Researcher: The target is cellulose synthase from Stenotrophomonas, possibly a single domain: MAAEFDQALPEEESARLMARIGQRFADAHALPPVATVEALQAAVNAVWADCEWGWAAFEERPDQLRIVHAASPLAAALGGGRWHHGFLEGAYRHWLRGAGMLAVLDVRHLATGNRDVSIFGVGRVF

The starting binder is a 121-residue nanobody: QVQLVESGGGVVQPGRSLRLSCAASGFIGNFGDMGWYRQAPGKQRELVARILFFDGSTNYADSVKGRFTISRDNSKNTMYLQMNSLKPEDTAVYYCAAKYMTRSGEDKEHWGQGTQVTVSS

Here is the predicted structure of the unmutated complex.
């Protein structure tokens, strides 16, 4: 890791690294048991409020769940939005697994035209 | 704490219908799946139907295709099994099952206590 920014990891490896860091963060900030998406959102936002790392809105749809994460300062702290998405993806994946999400479902970052928000989708594993 | 409450079993004549219900609590239904299994005397428990609550996708045993329909109501965390054209061979204890990921990272199946369905004259 001493190959600082001049020898940045390939994008795929960097995303996996950040997702593992996000997973460890979520593990260290375990949520209480929740039984509804509303309770999950509230529990997640309690962590984000305590850290001042933004907030999340969970948008339920007939066959889709989206997580809209706003007002995060992590992009600047992690050297760019790409890295920050990996961290959040890993954290949300771990929290949702802890809330009962089966392995057939996963969390992934979705491209967006708005740089002030990060959007993640829950969907079937490819 | 996960709880599964089955209802709707009973005794019916061949050719009739029954509707089973299973109300679940204690987990986020959208993240898991639920199913119906049945066990006739002297036989192993077998899958009847499953439904993934996230998108409603279903899987049926060949012996019930076209006769049974599984469905869900995500707002109530409730699964239904509509059983039409019942046959004596459908006689069994029907078990509700729910699968979700535990906090330790393992898929865990929870089972209801079962409800008896008897198809006879």
């Amino acid at each position: 890791m001493a190959a600082e920014f001049d020898q940045a990891l390939p994008e795929e490896e960097s995303a996996r690294l950040m997702a593992r860091i996000g997973q460890r963060f979520a593990d260290a900030h375990a949520l209480p048991p929740v039984a509804t998406v509303e309770a999950l959102q509230a529990a997640v936002n309690a962590v984000w409020a305590d850290c001042e790392w933004g907030w999340a809105a969970f948008e339920e749809r007939p066959d889709q769940l989206r997580i809209v994460h706003a007002a995060s300062p992590l992009a600047a702290a992690l050297g760019g939005g790409r890295w920050h998405h990996g961290f959040l993806e890993g954290a949300y994946r771990h929290w949702l697994r802890g809330a009962g999400m089966l392995a057939v479902l996963d969390v992934r970052h979705l491209a967006t035209g708005n740089r002030d928000v990060s959007i993640f989708g829950v969907g079937r594993v490819f | 704490q996960v709880q599964l409450v089955e209802s709707g079993g009973g005794v019916v004549q061949p050719g009739r219908s029954l509707r089973l219900s299973c109300a679940a609590s204690g987990f986020i239904g959208n993240f898991g799946d639920m199913g119906w299994y049945r066990q006739a005397p002297g036989k192993q428990r077998e899958l009847v139907a499953r439904i993934l609550f996230f998108d409603g996708s279903t899987n049926y045993a060949d012996s019930v295709k076209g006769r049974f329909t599984i469905s869900r109501d995500n707002s109530k965390n409730t699964m239904y099994l509509q059983m039409n054209s019942l046959k004596p061979e459908d006689t069994a204890v029907y078990y509700c099952a729910a699968k979700y990921m535990t906090r330790s990272g393992e898929d865990k199946e929870h089972w209801g206590q079962g409800t008896q369905v008897t198809v006879s004259s």

With each chain numbered sequentially, how does the binder sit?

Modeller: All structures and binding effects here are computed rather than measured. In the binder's CDR1 loop, I28 lies along target residues V34 to V37 and L40, while F31 fills a hydrophobic pocket around target L65 and L96. In CDR2, F54 meets target L105 and V122, and D55 forms a salt bridge with target R124. In CDR3, M101 makes a backbone hydrogen bond with target G100.

Researcher: What does G29I/N30S/F53A do?

Modeller: N30 hydrogen-bonds to target E60, while G29 and F53 have no consistent partner. The mutant outperforms the start in silico and becomes the best design so far. The new residues make little or no contact, but I28 gains a backbone hydrogen bond with target A99, and D33 takes over the salt bridge to target R124. The loops may settle better, though no single swap can be credited.

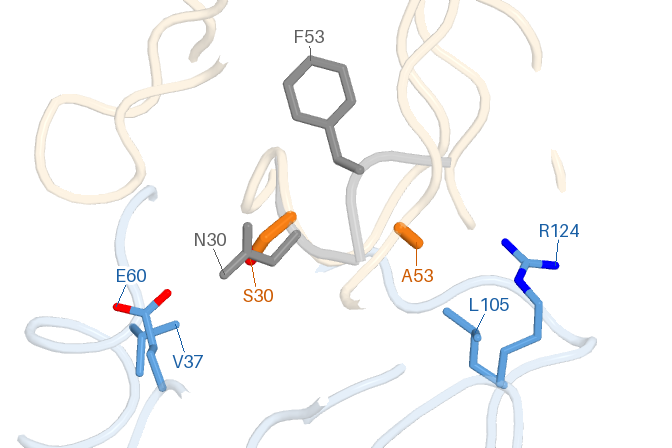
N30S/F53A, with old side chains gray, new ones orange, and target V37, E60, L105 and R124 blue. Only one of the repeated predictions is pictured each time, with dashes for its possible hydrogen bonds; the text counts only contacts that most of the models share.

Researcher: Building on that, what about F31W/F54D?

Modeller: F31 occupies its pocket, and F54 touches target L65, M101, L105 and V122. The pair is predicted to weaken binding greatly, and no reliable binding arrangement emerges. Tryptophan may crowd the pocket, or aspartate may bury a charge among hydrophobic groups.

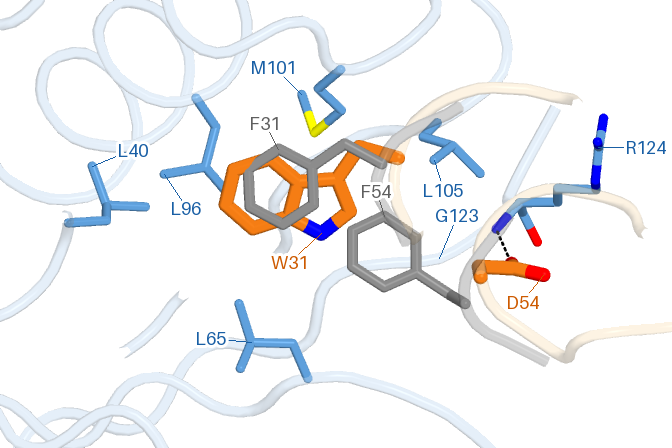
F31W/F54D with target L40, L65, L96, M101 and L105.

Researcher: And F54I/D107Q?

Modeller: F54 has those same partners, while D107 touches target L102 and hydrogen-bonds to the backbone of target A103. This mutant is predicted to strengthen binding, and both swaps are kept. Q107 preserves the aspartate's contacts, and I54 trades target M101 for Q64. Isoleucine may fit the patch better, or removing the charge may help.

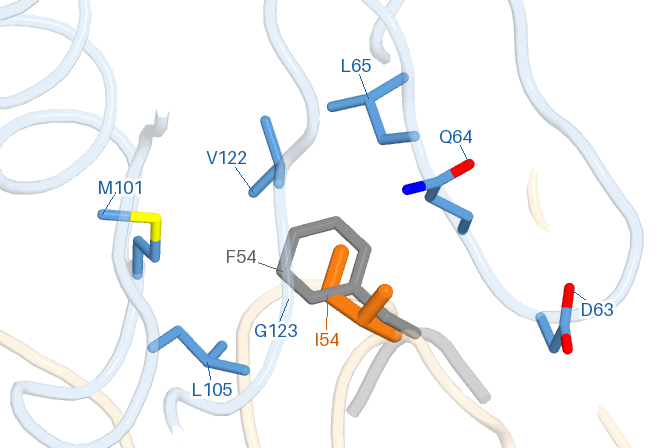
F54I with target Q64, L65, M101, L105 and V122.

Researcher: How does I28F/G32N/R103S fare?

Modeller: I28 lies between the target's V34 stretch and A99, G32 grazes target G100 and L102, and R103 hydrogen-bonds to the backbone of target L31. The mutant scores far below the best design so far. It cannot be placed reliably, so contacts offer no explanation, though added bulk in CDR1 is a plausible cause.

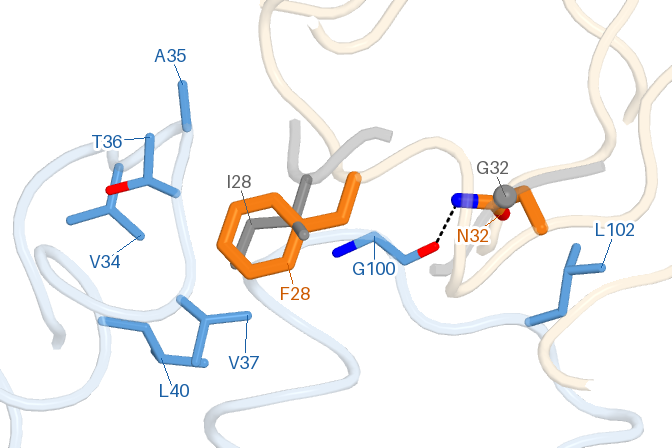
I28F/G32N with target V34, V37, L40, G100 and L102.

Researcher: What happens with F31L/D33P/D55G?

Modeller: F31 fills the pocket, D33 touches target L102 and pairs with R124, and D55 skims target P62, D63 and R124. The combination is predicted to weaken binding. L31 gains target L105 but loses V37, L40 and L65, and proline cannot form the salt bridge. Either loss could matter.

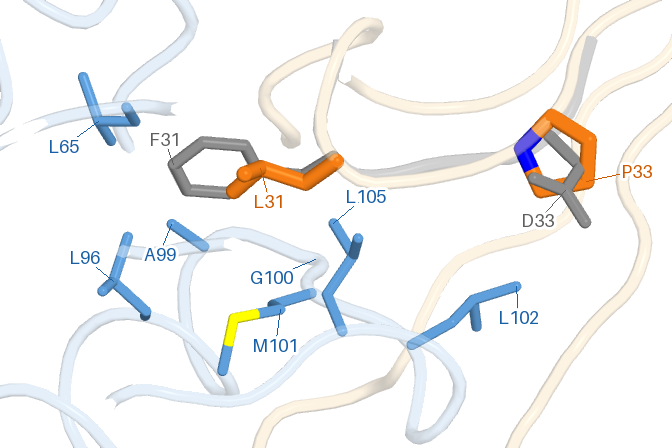
F31L/D33P with target L65, L96, L102 and L105.

Researcher: And A53S alone?

Modeller: A53 sits at the fringe of target L102, L105 and R124. The swap is predicted to be tolerated, scoring about the same, and is not kept. Serine adds a hydrogen bond to target R124, which may merely replace one with water.

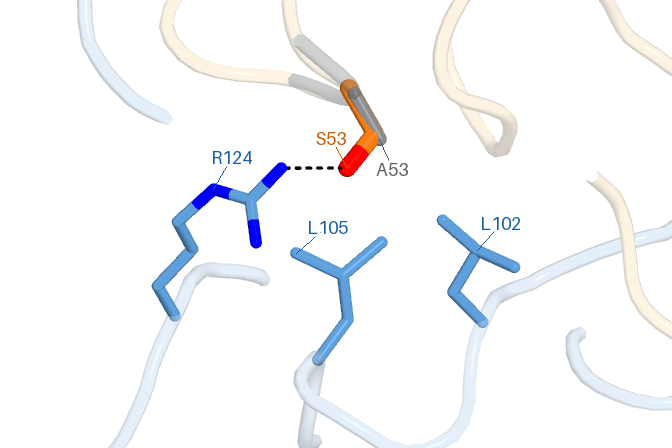
A53S with target L102, L105 and R124.

Researcher: What about I28L/D33V?

Modeller: I28 rests against the target's V34 stretch, L40 and A99, and D33 pairs with target R124. The mutant underperforms badly in silico. L28 keeps its backbone bond to target A99 but loses the packing there, V33 has no salt bridge, and F31 slips from target V37 and G100. Both side-chain shape and charge may contribute.

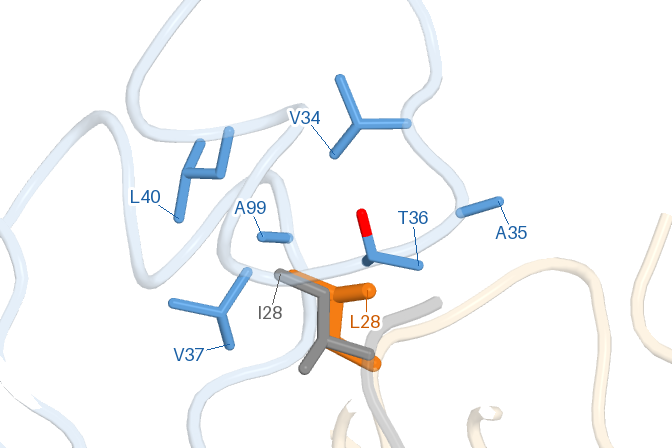
I28L with target V34, A35, T36, V37, L40 and A99.

Researcher: How does D33L/I54F/R103F compare?

Modeller: D33 pairs with target R124, I54 touches target Q64, L65, L105 and V122, and R103 bonds to the backbone of target L31. These swaps are predicted to be very damaging. F103 finds target H94 and G98, but the salt bridge disappears, F54 misses target L65, and I28 loses packing against target A99. The new contacts apparently cannot offset the losses.

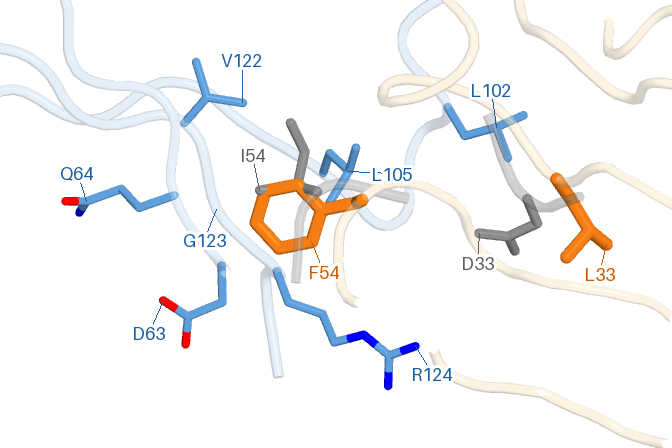
D33L/I54F with target D63, Q64, L102, L105 and R124.

Researcher: And F31E/T102A?

Modeller: F31 is surrounded by target residues including L40, L65, L96 and M101, while T102 only brushes target R97. Binding is predicted to weaken sharply, with no dependable placement of the binder. Putting charged glutamate in a hydrophobic pocket is the likelier cause, though the swaps are not separated.

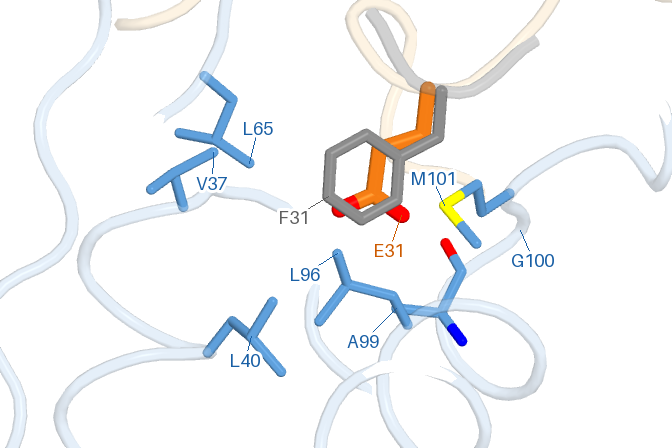
F31E, overlaid on the earlier design's pose, with target L40, L65, L96 and M101.

Researcher: What does S30W do?

Modeller: S30 makes only glancing contact with target E60. The swap is predicted to be advantageous and joins the best design so far. W30 spreads across target V37, E60, Q64 and L65. Covering that surface probably outweighs the losses nearby: F31 leaves target V37 and G100, and binder N74 loses its hydrogen bond to target E60.

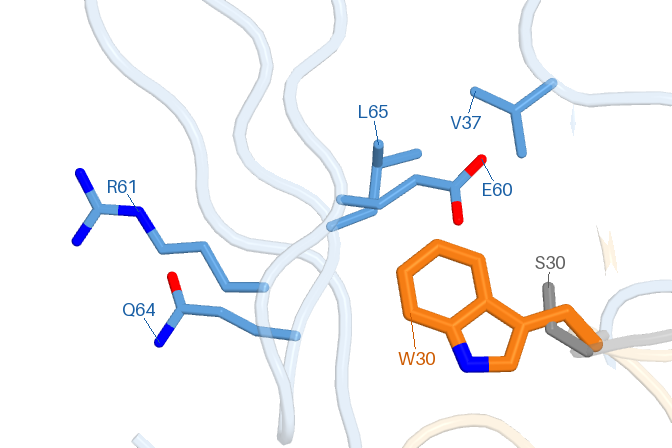
S30W with target V37, E60, R61, Q64 and L65.

Researcher: What about G32V/R103S?

Modeller: G32 grazes target G100 and L102, and R103 now rests on target G98. This mutant scores far below the best design so far. V32 presses against target G100, S103 hardly reaches the target, and Q107 loses target L102. The loop may need glycine's small size or flexibility, although losing arginine could also count.

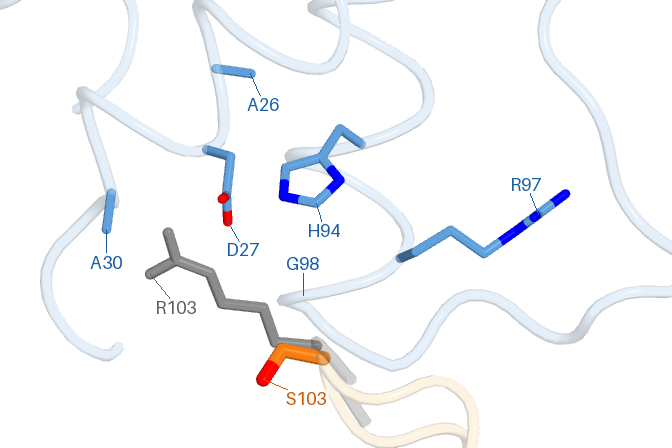
R103S with target A30, H94, R97 and G98.

Researcher: And F27S?

Modeller: F27 only skims target V34, A35, A99 and G100. The swap is predicted to be highly damaging, and no trustworthy complex results. Such light contacts do not explain this; the ring may instead support the shape of CDR1.

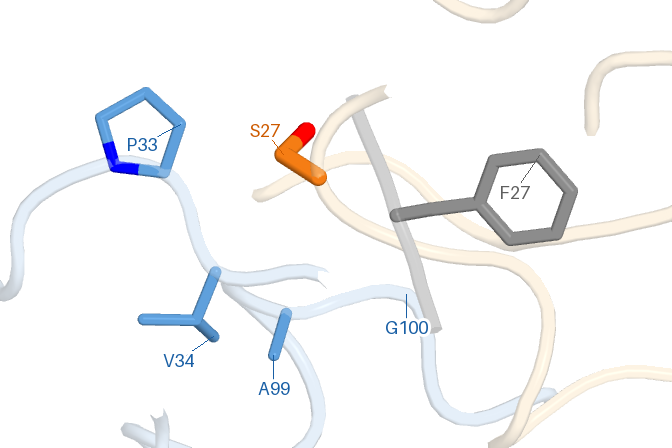
F27S with target P33, V34, A99 and G100.

Researcher: How does F31L/M101N/R103S fare?

Modeller: F31 holds the pocket, binder M101 lies against target R97, G100, L102 and A103, and R103 meets target G98. The mutant underperforms in silico. The backbone bonds survive, but L31 loses target L40 and L65, N101 loses target R97, L102 and A103, and S103 makes scant contact. The shorter side chains probably leave the interface less well filled.

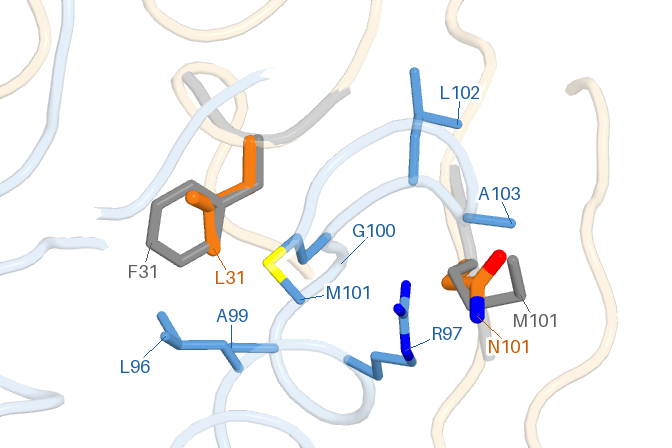
F31L/M101N with target L96, R97, G100, L102 and A103.

Researcher: What happens with W30V/L52M/I54R?

Modeller: W30 covers target V37, E60, Q64 and L65, L52 brushes target R124, and I54 meets target D63, Q64, L105 and V122. Together the swaps are predicted to weaken binding greatly. V30 gives up most of the ring's contacts, M52 has no stable partner, and R54 comes close to target R124. Lost coverage and charge repulsion are both plausible causes.

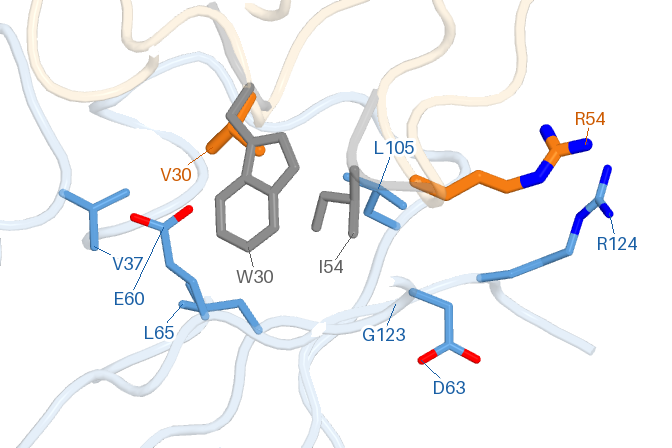
W30V/I54R with target V37, E60, L65, L105 and R124.

Researcher: And G26Y/F31M?

Modeller: G26 has no regular target contact, while F31 touches target L40, L65, L96, A99 and M101. The mutant scores far below the best design so far. Y26 reaches target P33, but M31 retains only target L96 and M101 in the pocket. Methionine may fill it poorly, and replacing glycine may strain the loop.

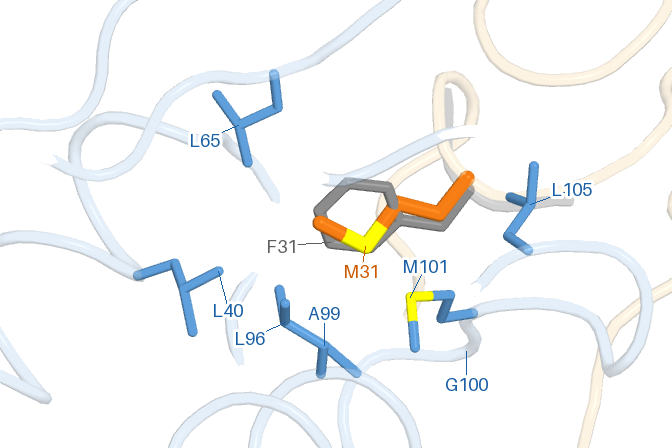
F31M with target L40, L65, L96, A99 and M101.

Researcher: What does I28H do?

Modeller: I28 lies against target V34 to V37, L40 and A99. This swap underperforms by a wide margin in silico. Histidine adds hydrogen bonds to the backbone of target V34, A35 and T36 but loses V37 and L40. That suggests a close hydrophobic fit matters more here than extra polar bonds.

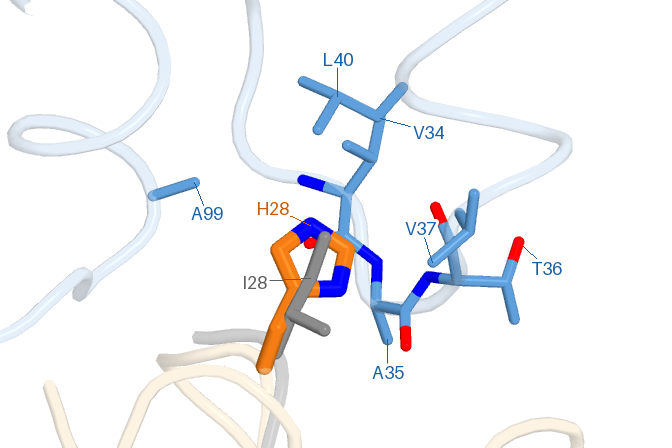
I28H with target V34, A35, T36, V37 and L40.

Researcher: How about F31L/Y100R/M101N?

Modeller: F31 fills the pocket, Y100 skims target G100 and L102, and binder M101 spans target R97, G100, L102 and A103. The mutant is predicted to be severely damaging. L31 and N101 again lose packing, although N101 bonds to the backbone of target R97. The drop exceeds that of F31L/M101N/R103S, which points toward Y100R, but R100's similarly light contacts do not show why.

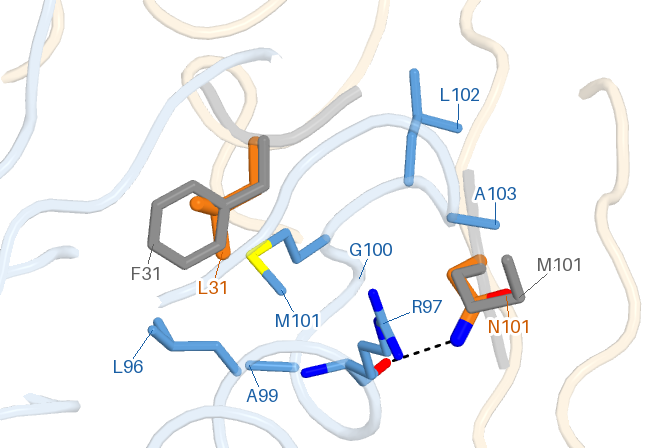
F31L/M101N with target L96, R97, A99, G100 and L102.

Researcher: And Q107I?

Modeller: Q107 rests against target L102. The swap scores below the best design so far. I107 only grazes that leucine, perhaps because the shorter, branched side chain lacks the reach.

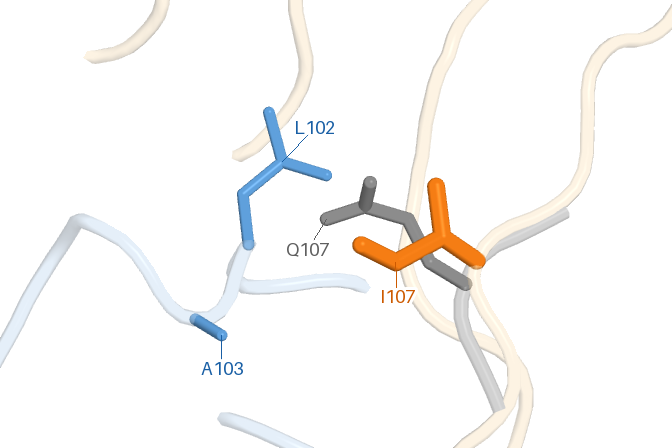
Q107I with target L102 and A103.

Researcher: Which design ranks highest overall?

Modeller: The one carrying G29I/N30W/F53A/F54I/D107Q. It scores far above the start, with a confidently predicted interface: QVQLVESGGGVVQPGRSLRLSCAASGFIIWFGDMGWYRQAPGKQRELVARILAIDGSTNYADSVKGRFTISRDNSKNTMYLQMNSLKPEDTAVYYCAAKYMTRSGEQKEHWGQGTQVTVSS

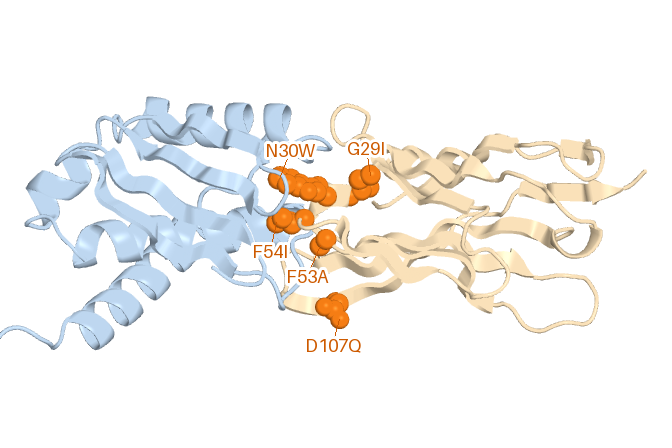
The whole final complex, with the target pale blue, the binder pale orange, and side chains that differ from the start as orange spheres.

Researcher: What does this target want from a binder?

Modeller: The predictions favor a closely fitted hydrophobic CDR1: isoleucine at 28 against target V37 and L40, tryptophan at 30 across target E60 and L65, and phenylalanine at 31 in the pocket by target L96. Backbone hydrogen bonds from binder 28, 31 and 101 fasten the loops to target A99, L102 and G100, respectively.

Around that core they favor phenylalanine at 27, isoleucine at 54, methionine at 101 and glutamine at 107. Glycine at 32 and aspartate at 33 also look worth keeping, although the aspartate's salt bridge is not evident in the final model. The evidence for 31, 32, 33, 54 and 101 comes only from combined swaps.

The predictions disfavor charge at 31 or 54, polar replacements at 27, 28 or 101, and trading hydrophobic fit for extra hydrogen bonds.